# Shaping a nanobody for an XRE-family regulator

The target is a DNA-binding transcriptional regulator with an XRE-family helix-turn-helix domain, from Halarsenatibacter silvermanii. The site comprises helical and loop residues, mixing acidic, polar and hydrophobic side chains.

Target sequence: MYYYYQKNRLDNLIKHRVERGLTQQDMADYLGMGRSTYQRKEYGENQFLLNESIILMLFFGEPFMDLFGDLFESFARMEVDKNS

Starting nanobody: QVQLVESGGGSVQAGGSLRLSCAASGSTFRTSGMGWFRQAPGKEREGVAALNRIGGSTYYANSVKGRFTVSLDNAKNTVYLQMNSLKPEDTALYYCAAAISLRTLLGGDESRVYWGQGTQVTVSA

Here is the predicted structure of the unmutated complex.
């Protein structure tokens, strides 16, 4: 058994951002990064730093799993196909 | 929701100094852009000095550079405006303001900004 990274959008984070009427540019400005950098992290192409994740938890007032739970699906356990 | 309460306004002779304070409460963590605007009678409200809590960027209007200093006490959620070498032209109603970022604060869309009630500064010749 082994794990590997699969790109997953952070759909819960996106939902919370959109519900507040916030753009990716707004969040990028808040975190002090470029909009494209934020977009790649939000879309699961890159990872947020731990401190960035904590800031987002405080910003939204949500527990880690409610924002970033999609990350656990990014580390899917791959079942090896057994041919007879 | 963010509430902003200004204090420290008053009357002073030209050349004098005042220090304005703005205590922020509520969801203050969501507002990295904080600062000060002013509105003189018959004029539009203008940005004076502001900062980003995250990253530490600052803004100063050209008319106040070298005379005014904006600063923040994170522990008290309080932003300050130190106003030195005051001129009669600085007479205005001063508003504390906050937004998600400095860009949003200065961006012109007042609906995205939290405003204080204002504190009067009057500078006599």
């Amino acid at each position: 058994m082994y794990y590997y990274y699969q790109k997953n959008r952070l759909d819960n984070l996106i939902k919370h951002r959109v519900e507040r009427g916030l753009t990716q540019q707004d969040m990028a400005d808040y975190l002090g990064m470029g909009r494209s950098t934020y977009q790649r992290k939000e879309y699961g192409e890159n990872q947020f730093l731990l401190n960035e994740s904590i800031i987002l938890m405080l910003f939204f007032g949500e527990p880690f799993m409610d924002l970033f739970g999609d990350l656990f699906e990014s580390f899917a356990r791959m079942e090896v196909d057994k041919n007879s | 929701q963010v509430q902003l309460v200004e204090s420290g306004g008053g009357s002073v002779q030209a050349g004098g100094s005042l220090r304005l304070s703005c205590a922020a409460s509520g969801s203050t963590f969501r507002t990295s852009g904080m600062g000060w605007f002013r509105q003189a009678p018959g004029k539009e409200r203008e940005g004076v000095a502001a900062l980003n809590r995250i990253g530490g960027s600052t803004y100063y209007a050209n008319s106040v550079k070298g005379r005014f200093t904006v600063s923040l006490d994170n522990a008290k959620n309080t932003v300050y405006l130190q106003m030195n070498s005051l001129k009669p032209e600085d007479t205005a109603l001063y508003y504390c303001a906050a937004a998600i970022s400095l860009r949003t604060l200065l961006g012109g869309d007042e609906s995205r900004v939290y405003w204080g009630q204002g504190t009067q500064v009057t500078v006599s010749a």

Numbering is sequential along each chain, not by an antibody scheme. All structures and binding effects here are predicted, not measured.

Initially, the nanobody's CDR1 (F29, R30, S32) lies around target Y30 and F59, CDR2's I54 meets target Y30 and L31, and CDR3 (I100, S101, R103, R112) faces target D26 and D29. Each candidate mutates the template, meaning the best nanobody so far.

## Candidate 1

Q: Is the I54→T, R103→K variant predicted to bind the target more tightly than the template?

A: No; predicted binding is weaker, with no reliable pose. Threonine brings a polar group where I54 touches target Y30 and L31, while lysine keeps the charge that pairs R103 with target D29. Their effects cannot be separated.

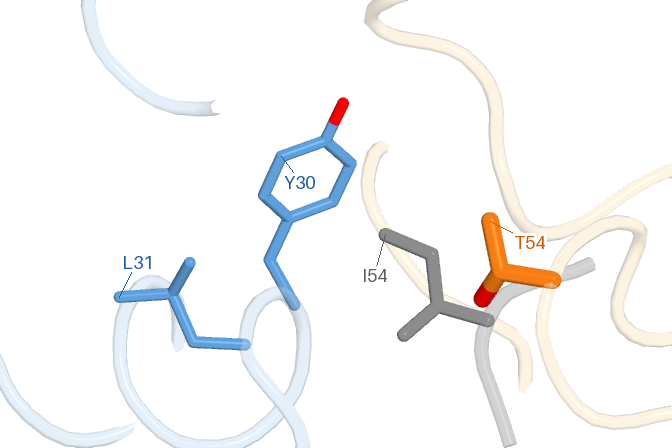
I54→T beside target Y30 and L31, with the old side chain gray, the new one orange and target residues blue. Here and below, any dashes link polar atoms that lie close in one sampled model; the text counts only contacts that most of the models share.

## Candidate 2

Q: How does S101→Y with R103→K stack up against the template on predicted binding?

A: Behind it, and its placement is uncertain. Both original residues touch target D29, and a tyrosine ring may be awkward there.

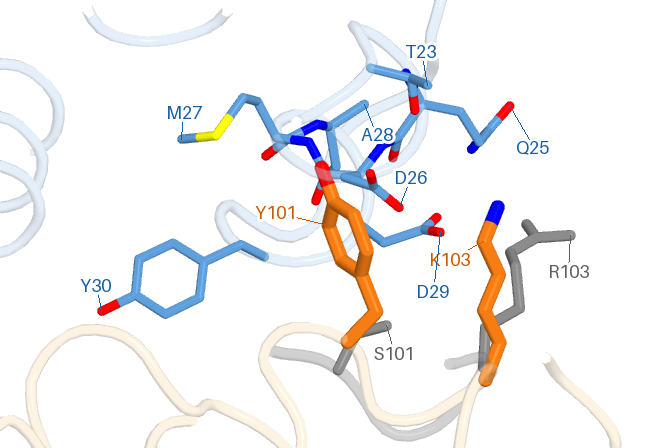
S101→Y and R103→K, overlaid on the template's pose near target D26, D29 and Y30.

## Candidate 3

Q: If built, would the F29→R, R112→Q variant be expected to beat the template at binding?

A: Probably not; they would be even, so the template stays. R29 keeps the backbone hydrogen bond to target Y30, still touches target L58 and now bonds to its backbone, but leaves target I55 and F59. Q112 gives up the salt bridge to target D26. New hydrogen bonds from binder S32 and N52 may offset the losses.

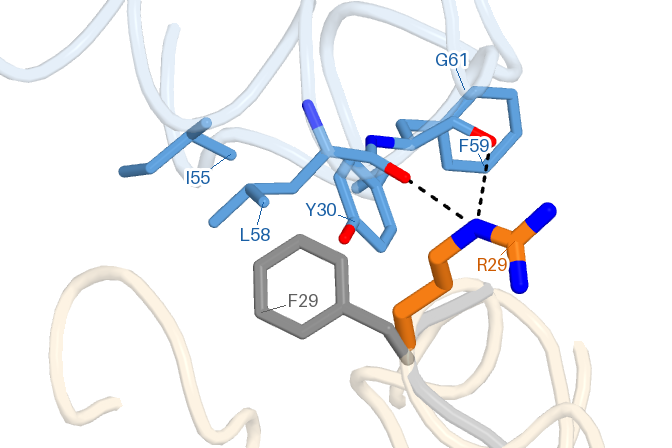
F29→R among target Y30, I55, L58 and F59.

## Candidate 4

Q: Could S101→H with R103→H weaken the predicted interaction?

A: Yes, it likely does, and no dependable pose emerges. Histidine is bulkier than serine and mostly uncharged, so it may poorly replace R103's salt bridge to target D29.

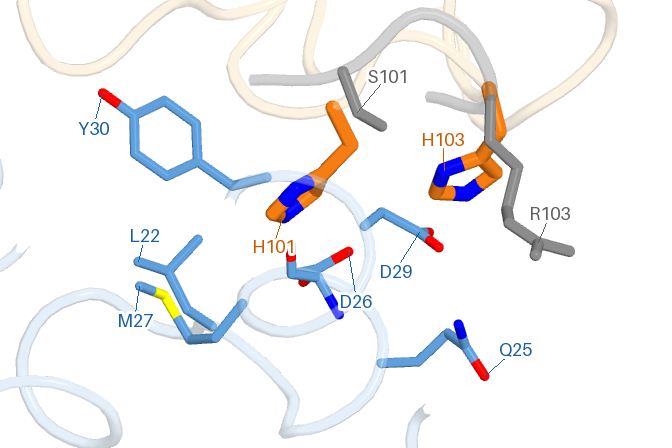
S101→H and R103→H, overlaid on the template's pose near target D26 and D29.

## Candidate 5

Q: Is tighter binding predicted for I100→F with S101→E?

A: No, weaker, with the arrangement unresolved. Phenylalanine enlarges the side chain touching target L22, D26, Y30 and F59. Glutamate puts a negative charge beside target D29, a plausible but unisolated source of repulsion.

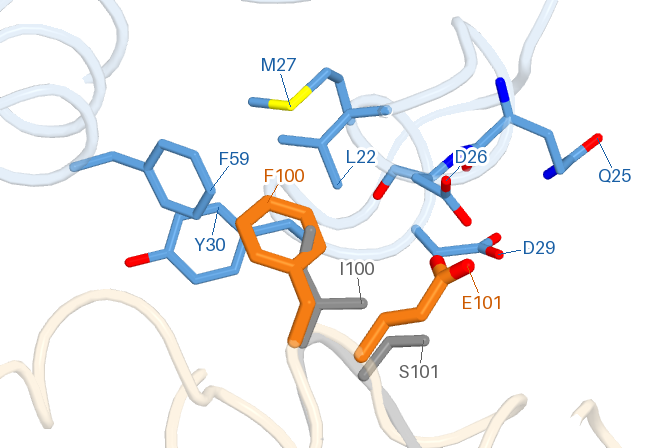
I100→F and S101→E, overlaid on the template's pose near target L22, D29, Y30 and F59.

## Candidate 6

Q: Where does S32→I with S101→G stand against the template on predicted binding?

A: Behind it, without a trustworthy pose. Isoleucine adds branched bulk where S32 meets target Y30, and glycine removes the side chain beside target D29. Either could be responsible.

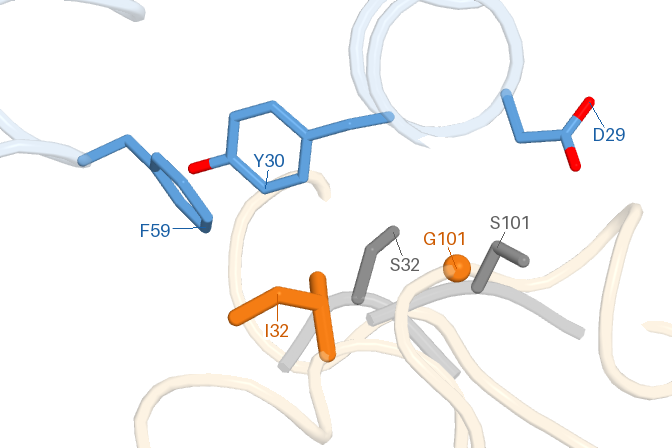
S32→I and S101→G near target D29, Y30 and F59.

## Candidate 7

Q: Would a nanobody built with R30→Y and I54→G be expected to outbind the template?

A: Probably not; it would fall short, and its position is unclear. The pair removes both R30, which hydrogen-bonds to target F59's backbone, and the hydrophobic side chain touching target Y30 and L31.

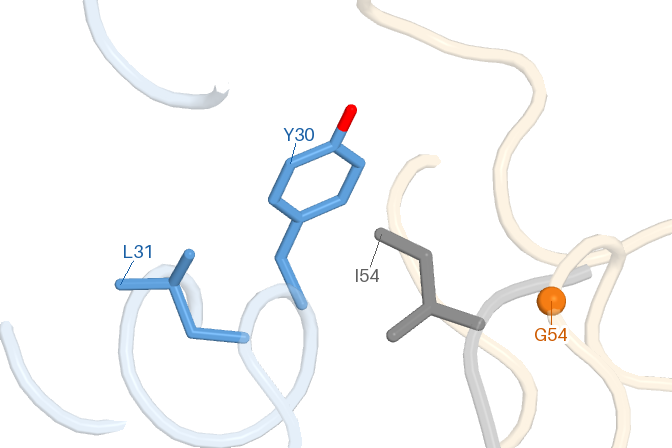
I54→G, overlaid on the template's pose beside target Y30 and L31.

## Candidate 8

Q: Might R30→G weaken predicted binding?

A: Yes, it likely does, leaving no reliable pose. Glycine removes a positive charge close to target R20, but also the side chain resting against target F59. It may make CDR1 too flexible as well.

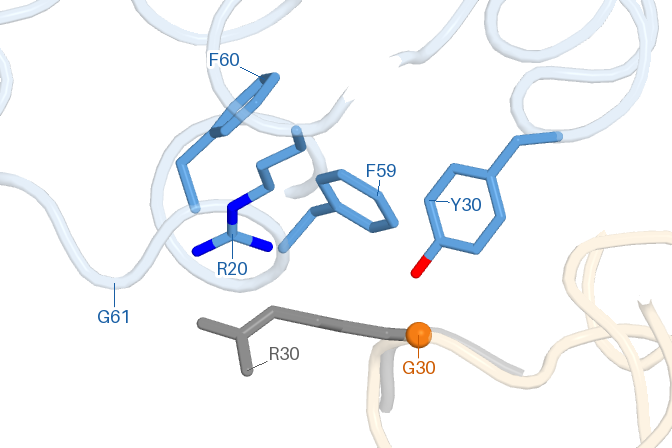
R30→G near target R20, Y30 and F59.

## Candidate 9

Q: Does the S32→Y variant hold the target more tightly in the prediction?

A: No; binding is weaker and the pose uncertain. Serine sits directly against target Y30, where there is probably little room for a larger side chain.

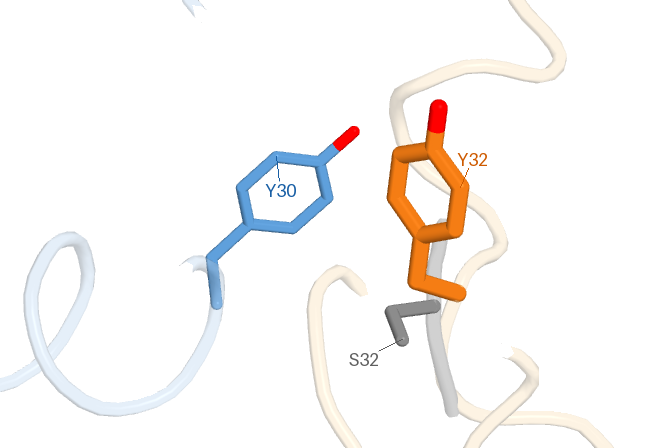
S32→Y, overlaid on the template's pose beside target Y30.

## Candidate 10

Q: How does S32→I with D109→S compare with the template on predicted binding?

A: It falls behind, with no settled placement. CDR3's D109 makes no lasting target contact, so crowding at target Y30 is the likelier cause, though an effect on loop shape remains possible.

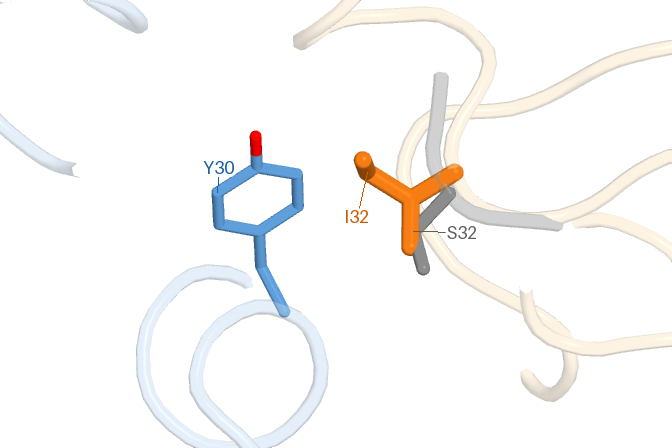
S32→I, overlaid on the template's pose beside target Y30.

## Candidate 11

Q: Assuming the F29→R, S101→Y variant were built, should we expect it to bind better?

A: Probably not; it would fall short, and its pose is doubtful. R29 appeared in an evenly matched candidate earlier, so suspicion falls on tyrosine replacing serine beside target D29.

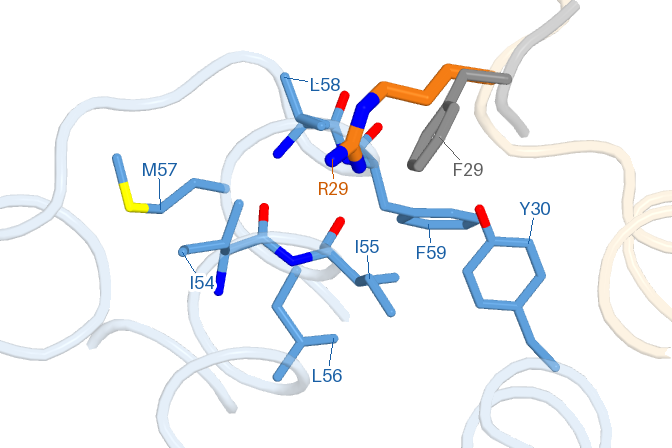
F29→R, overlaid on the template's pose near target Y30, I55, L58 and F59.

## Candidate 12

Q: Could I54→V weaken the modelled interaction?

A: Yes, it likely does, and no firm pose results. Valine is just one carbon smaller, suggesting that isoleucine's full reach toward target Y30 and L31 matters.

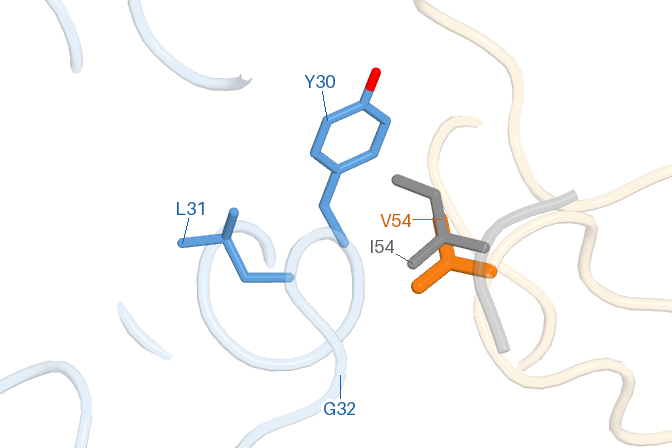
I54→V beside target Y30, L31 and G32.

## Candidate 13

Q: Is the I100→F, R103→K variant predicted to bind more tightly than the template?

A: Yes, far more tightly, and it becomes the template. F100 touches the same target residues, L22, D26, Y30 and F59, perhaps filling the space more fully. K103 keeps the salt bridge to target D29.

Binder S32 gains a hydrogen bond to target Y30's backbone, and N52 bonds to the backbone of target D29 and Y30. Meanwhile, binder F29 leaves target I55 and F59, and R112 loses its bridge to target D26. The gain belongs to the pair; each mutation fared worse with other partners.

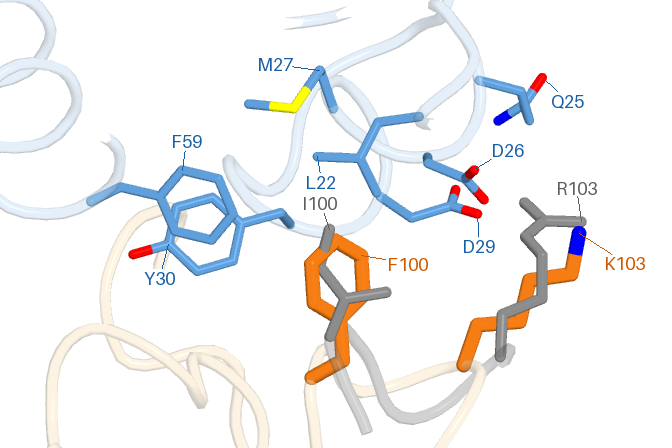
I100→F and R103→K among target L22, D26, D29, Y30 and F59.

## Candidate 14

Q: How does G55→S stack up against the template on predicted binding?

A: Ahead of it, so it is carried forward. In CDR2, G55 makes a backbone-to-backbone hydrogen bond with target L31; serine instead rests against target G32. A small side chain may fit well against that glycine, though the contacts alone do not explain why the trade helps.

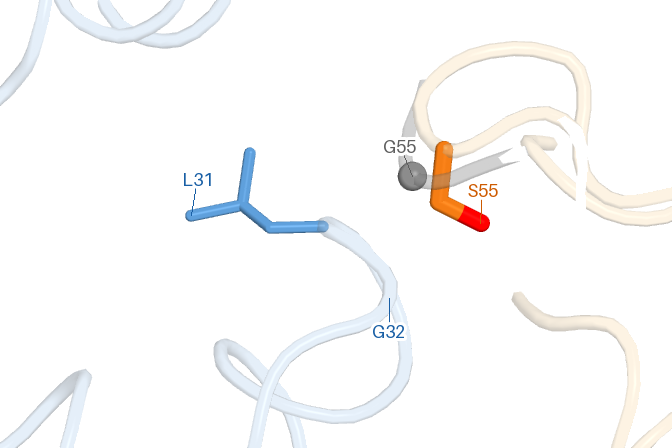
G55→S beside target L31 and G32.

## Candidate 15

Q: If built, would the F100→L, K103→L variant be expected to beat the template?

A: Probably not; it would fall far short, with no credible pose. It removes both the ring beside target Y30 and F59 and the charge paired with target D29.

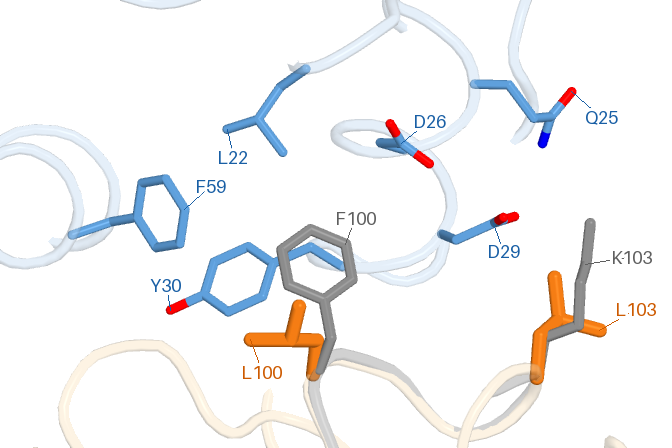
F100→L and K103→L, overlaid on the template's pose near target D29, Y30 and F59.

## Candidate 16

Q: Could F100→I weaken the predicted interaction?

A: Yes, it likely does. Isoleucine still touches target Y30 and F59 but no longer reaches L22 or D26. This lone reversal shows that phenylalanine contributes in this template, probably through fuller coverage.

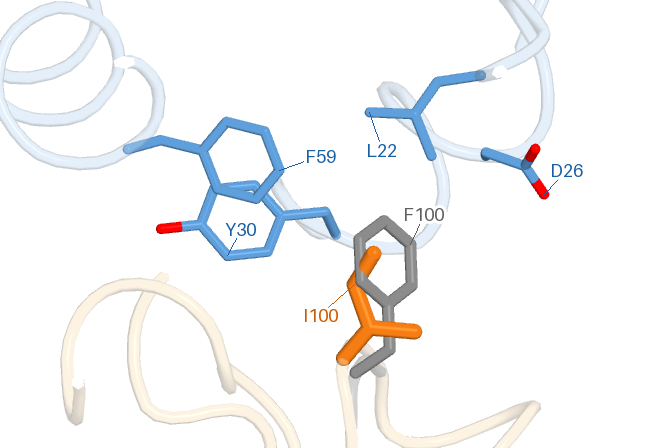
F100→I among target L22, D26, Y30 and F59.

## Candidate 17

Q: Is the F100→Y variant predicted to bind more tightly?

A: No; binding is far weaker. Tyrosine gains a hydrogen bond to target D26's backbone but loses contact with target L22, and binder N52 loses its bond to target D29. The hydroxyl may shift the ring and unsettle the surrounding fit.

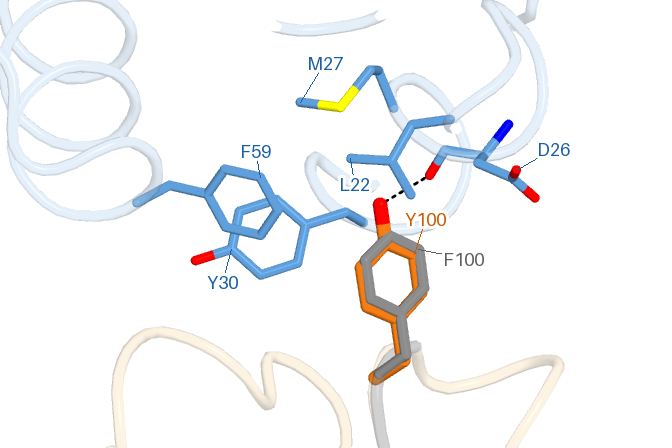
F100→Y among target L22, D26, Y30 and F59.

## Candidate 18

Q: Where does R30→A stand against the template on predicted binding?

A: Ahead of it, making it the new template. By now R30 has lost its hold on target F59 but still lies near the like-charged target R20. Alanine removes that charge and only grazes target Y30 and F59. Glycine also removed the charge yet fared worse, so alanine's stiffer backbone or the changed template may matter too.

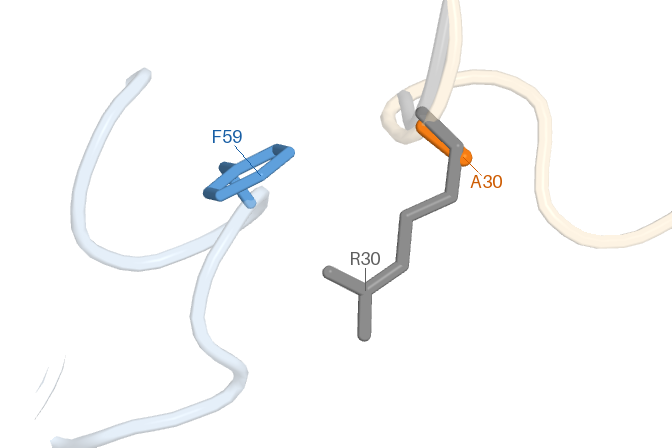
R30→A beside target F59.

## Candidate 19

Q: Would a nanobody built with F29→I and S32→I be expected to outbind the template?

A: Probably not; it would fall far short, and its placement is unreliable. The pair removes the ring touching target L58 and the serine hydroxyl available to bond with target Y30's backbone. Neither effect is isolated.

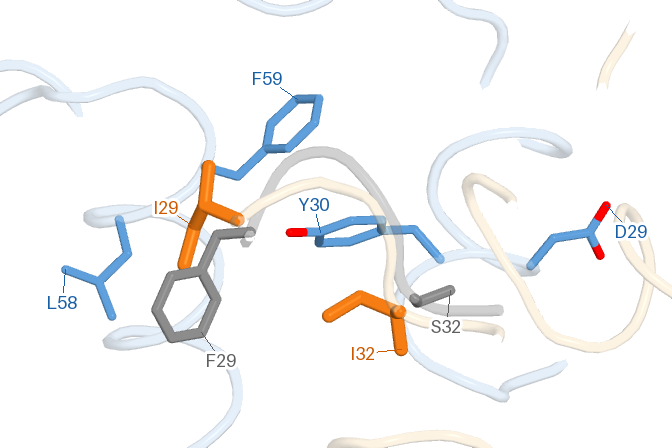
F29→I and S32→I near target D29, Y30, L58 and F59.

## The resulting design

The best design is candidate 18, carrying R30→A, G55→S, I100→F and R103→K. It is predicted to bind far better than the starting nanobody, with a confidently modelled interface.

Final sequence: QVQLVESGGGSVQAGGSLRLSCAASGSTFATSGMGWFRQAPGKEREGVAALNRISGSTYYANSVKGRFTVSLDNAKNTVYLQMNSLKPEDTALYYCAAAFSLKTLLGGDESRVYWGQGTQVTVSA

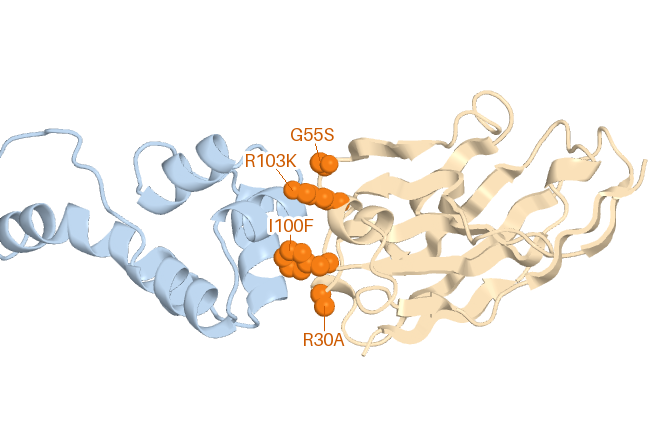
The final complex, with the target pale blue, the nanobody pale orange and side chains that differ from the start as orange spheres.

## What this target wants

The predictions favor a close fit around target Y30, which all three CDRs contact. In CDR3, they prefer phenylalanine at 100, spanning target L22, D26, Y30 and F59. Beside target D29, they favor small S101 and a positive charge at 103, although neither position is mutated alone.

In CDR2, they favor full-length I54 against target Y30, L31 and I55, with S55 against target G32. N52 and CDR1's S32 supply hydrogen bonds to the target's backbone. F29 touches target L58 and bonds to Y30 through the backbone, while position 30, near target R20, does best with alanine.

The predictions discourage bulk at binder position 32, a shorter side chain at 54, glycine at 30 and tyrosine at 100. Every candidate replacing S101 also fares worse. An added hydrogen bond does not guarantee better predicted binding when it costs the surrounding fit.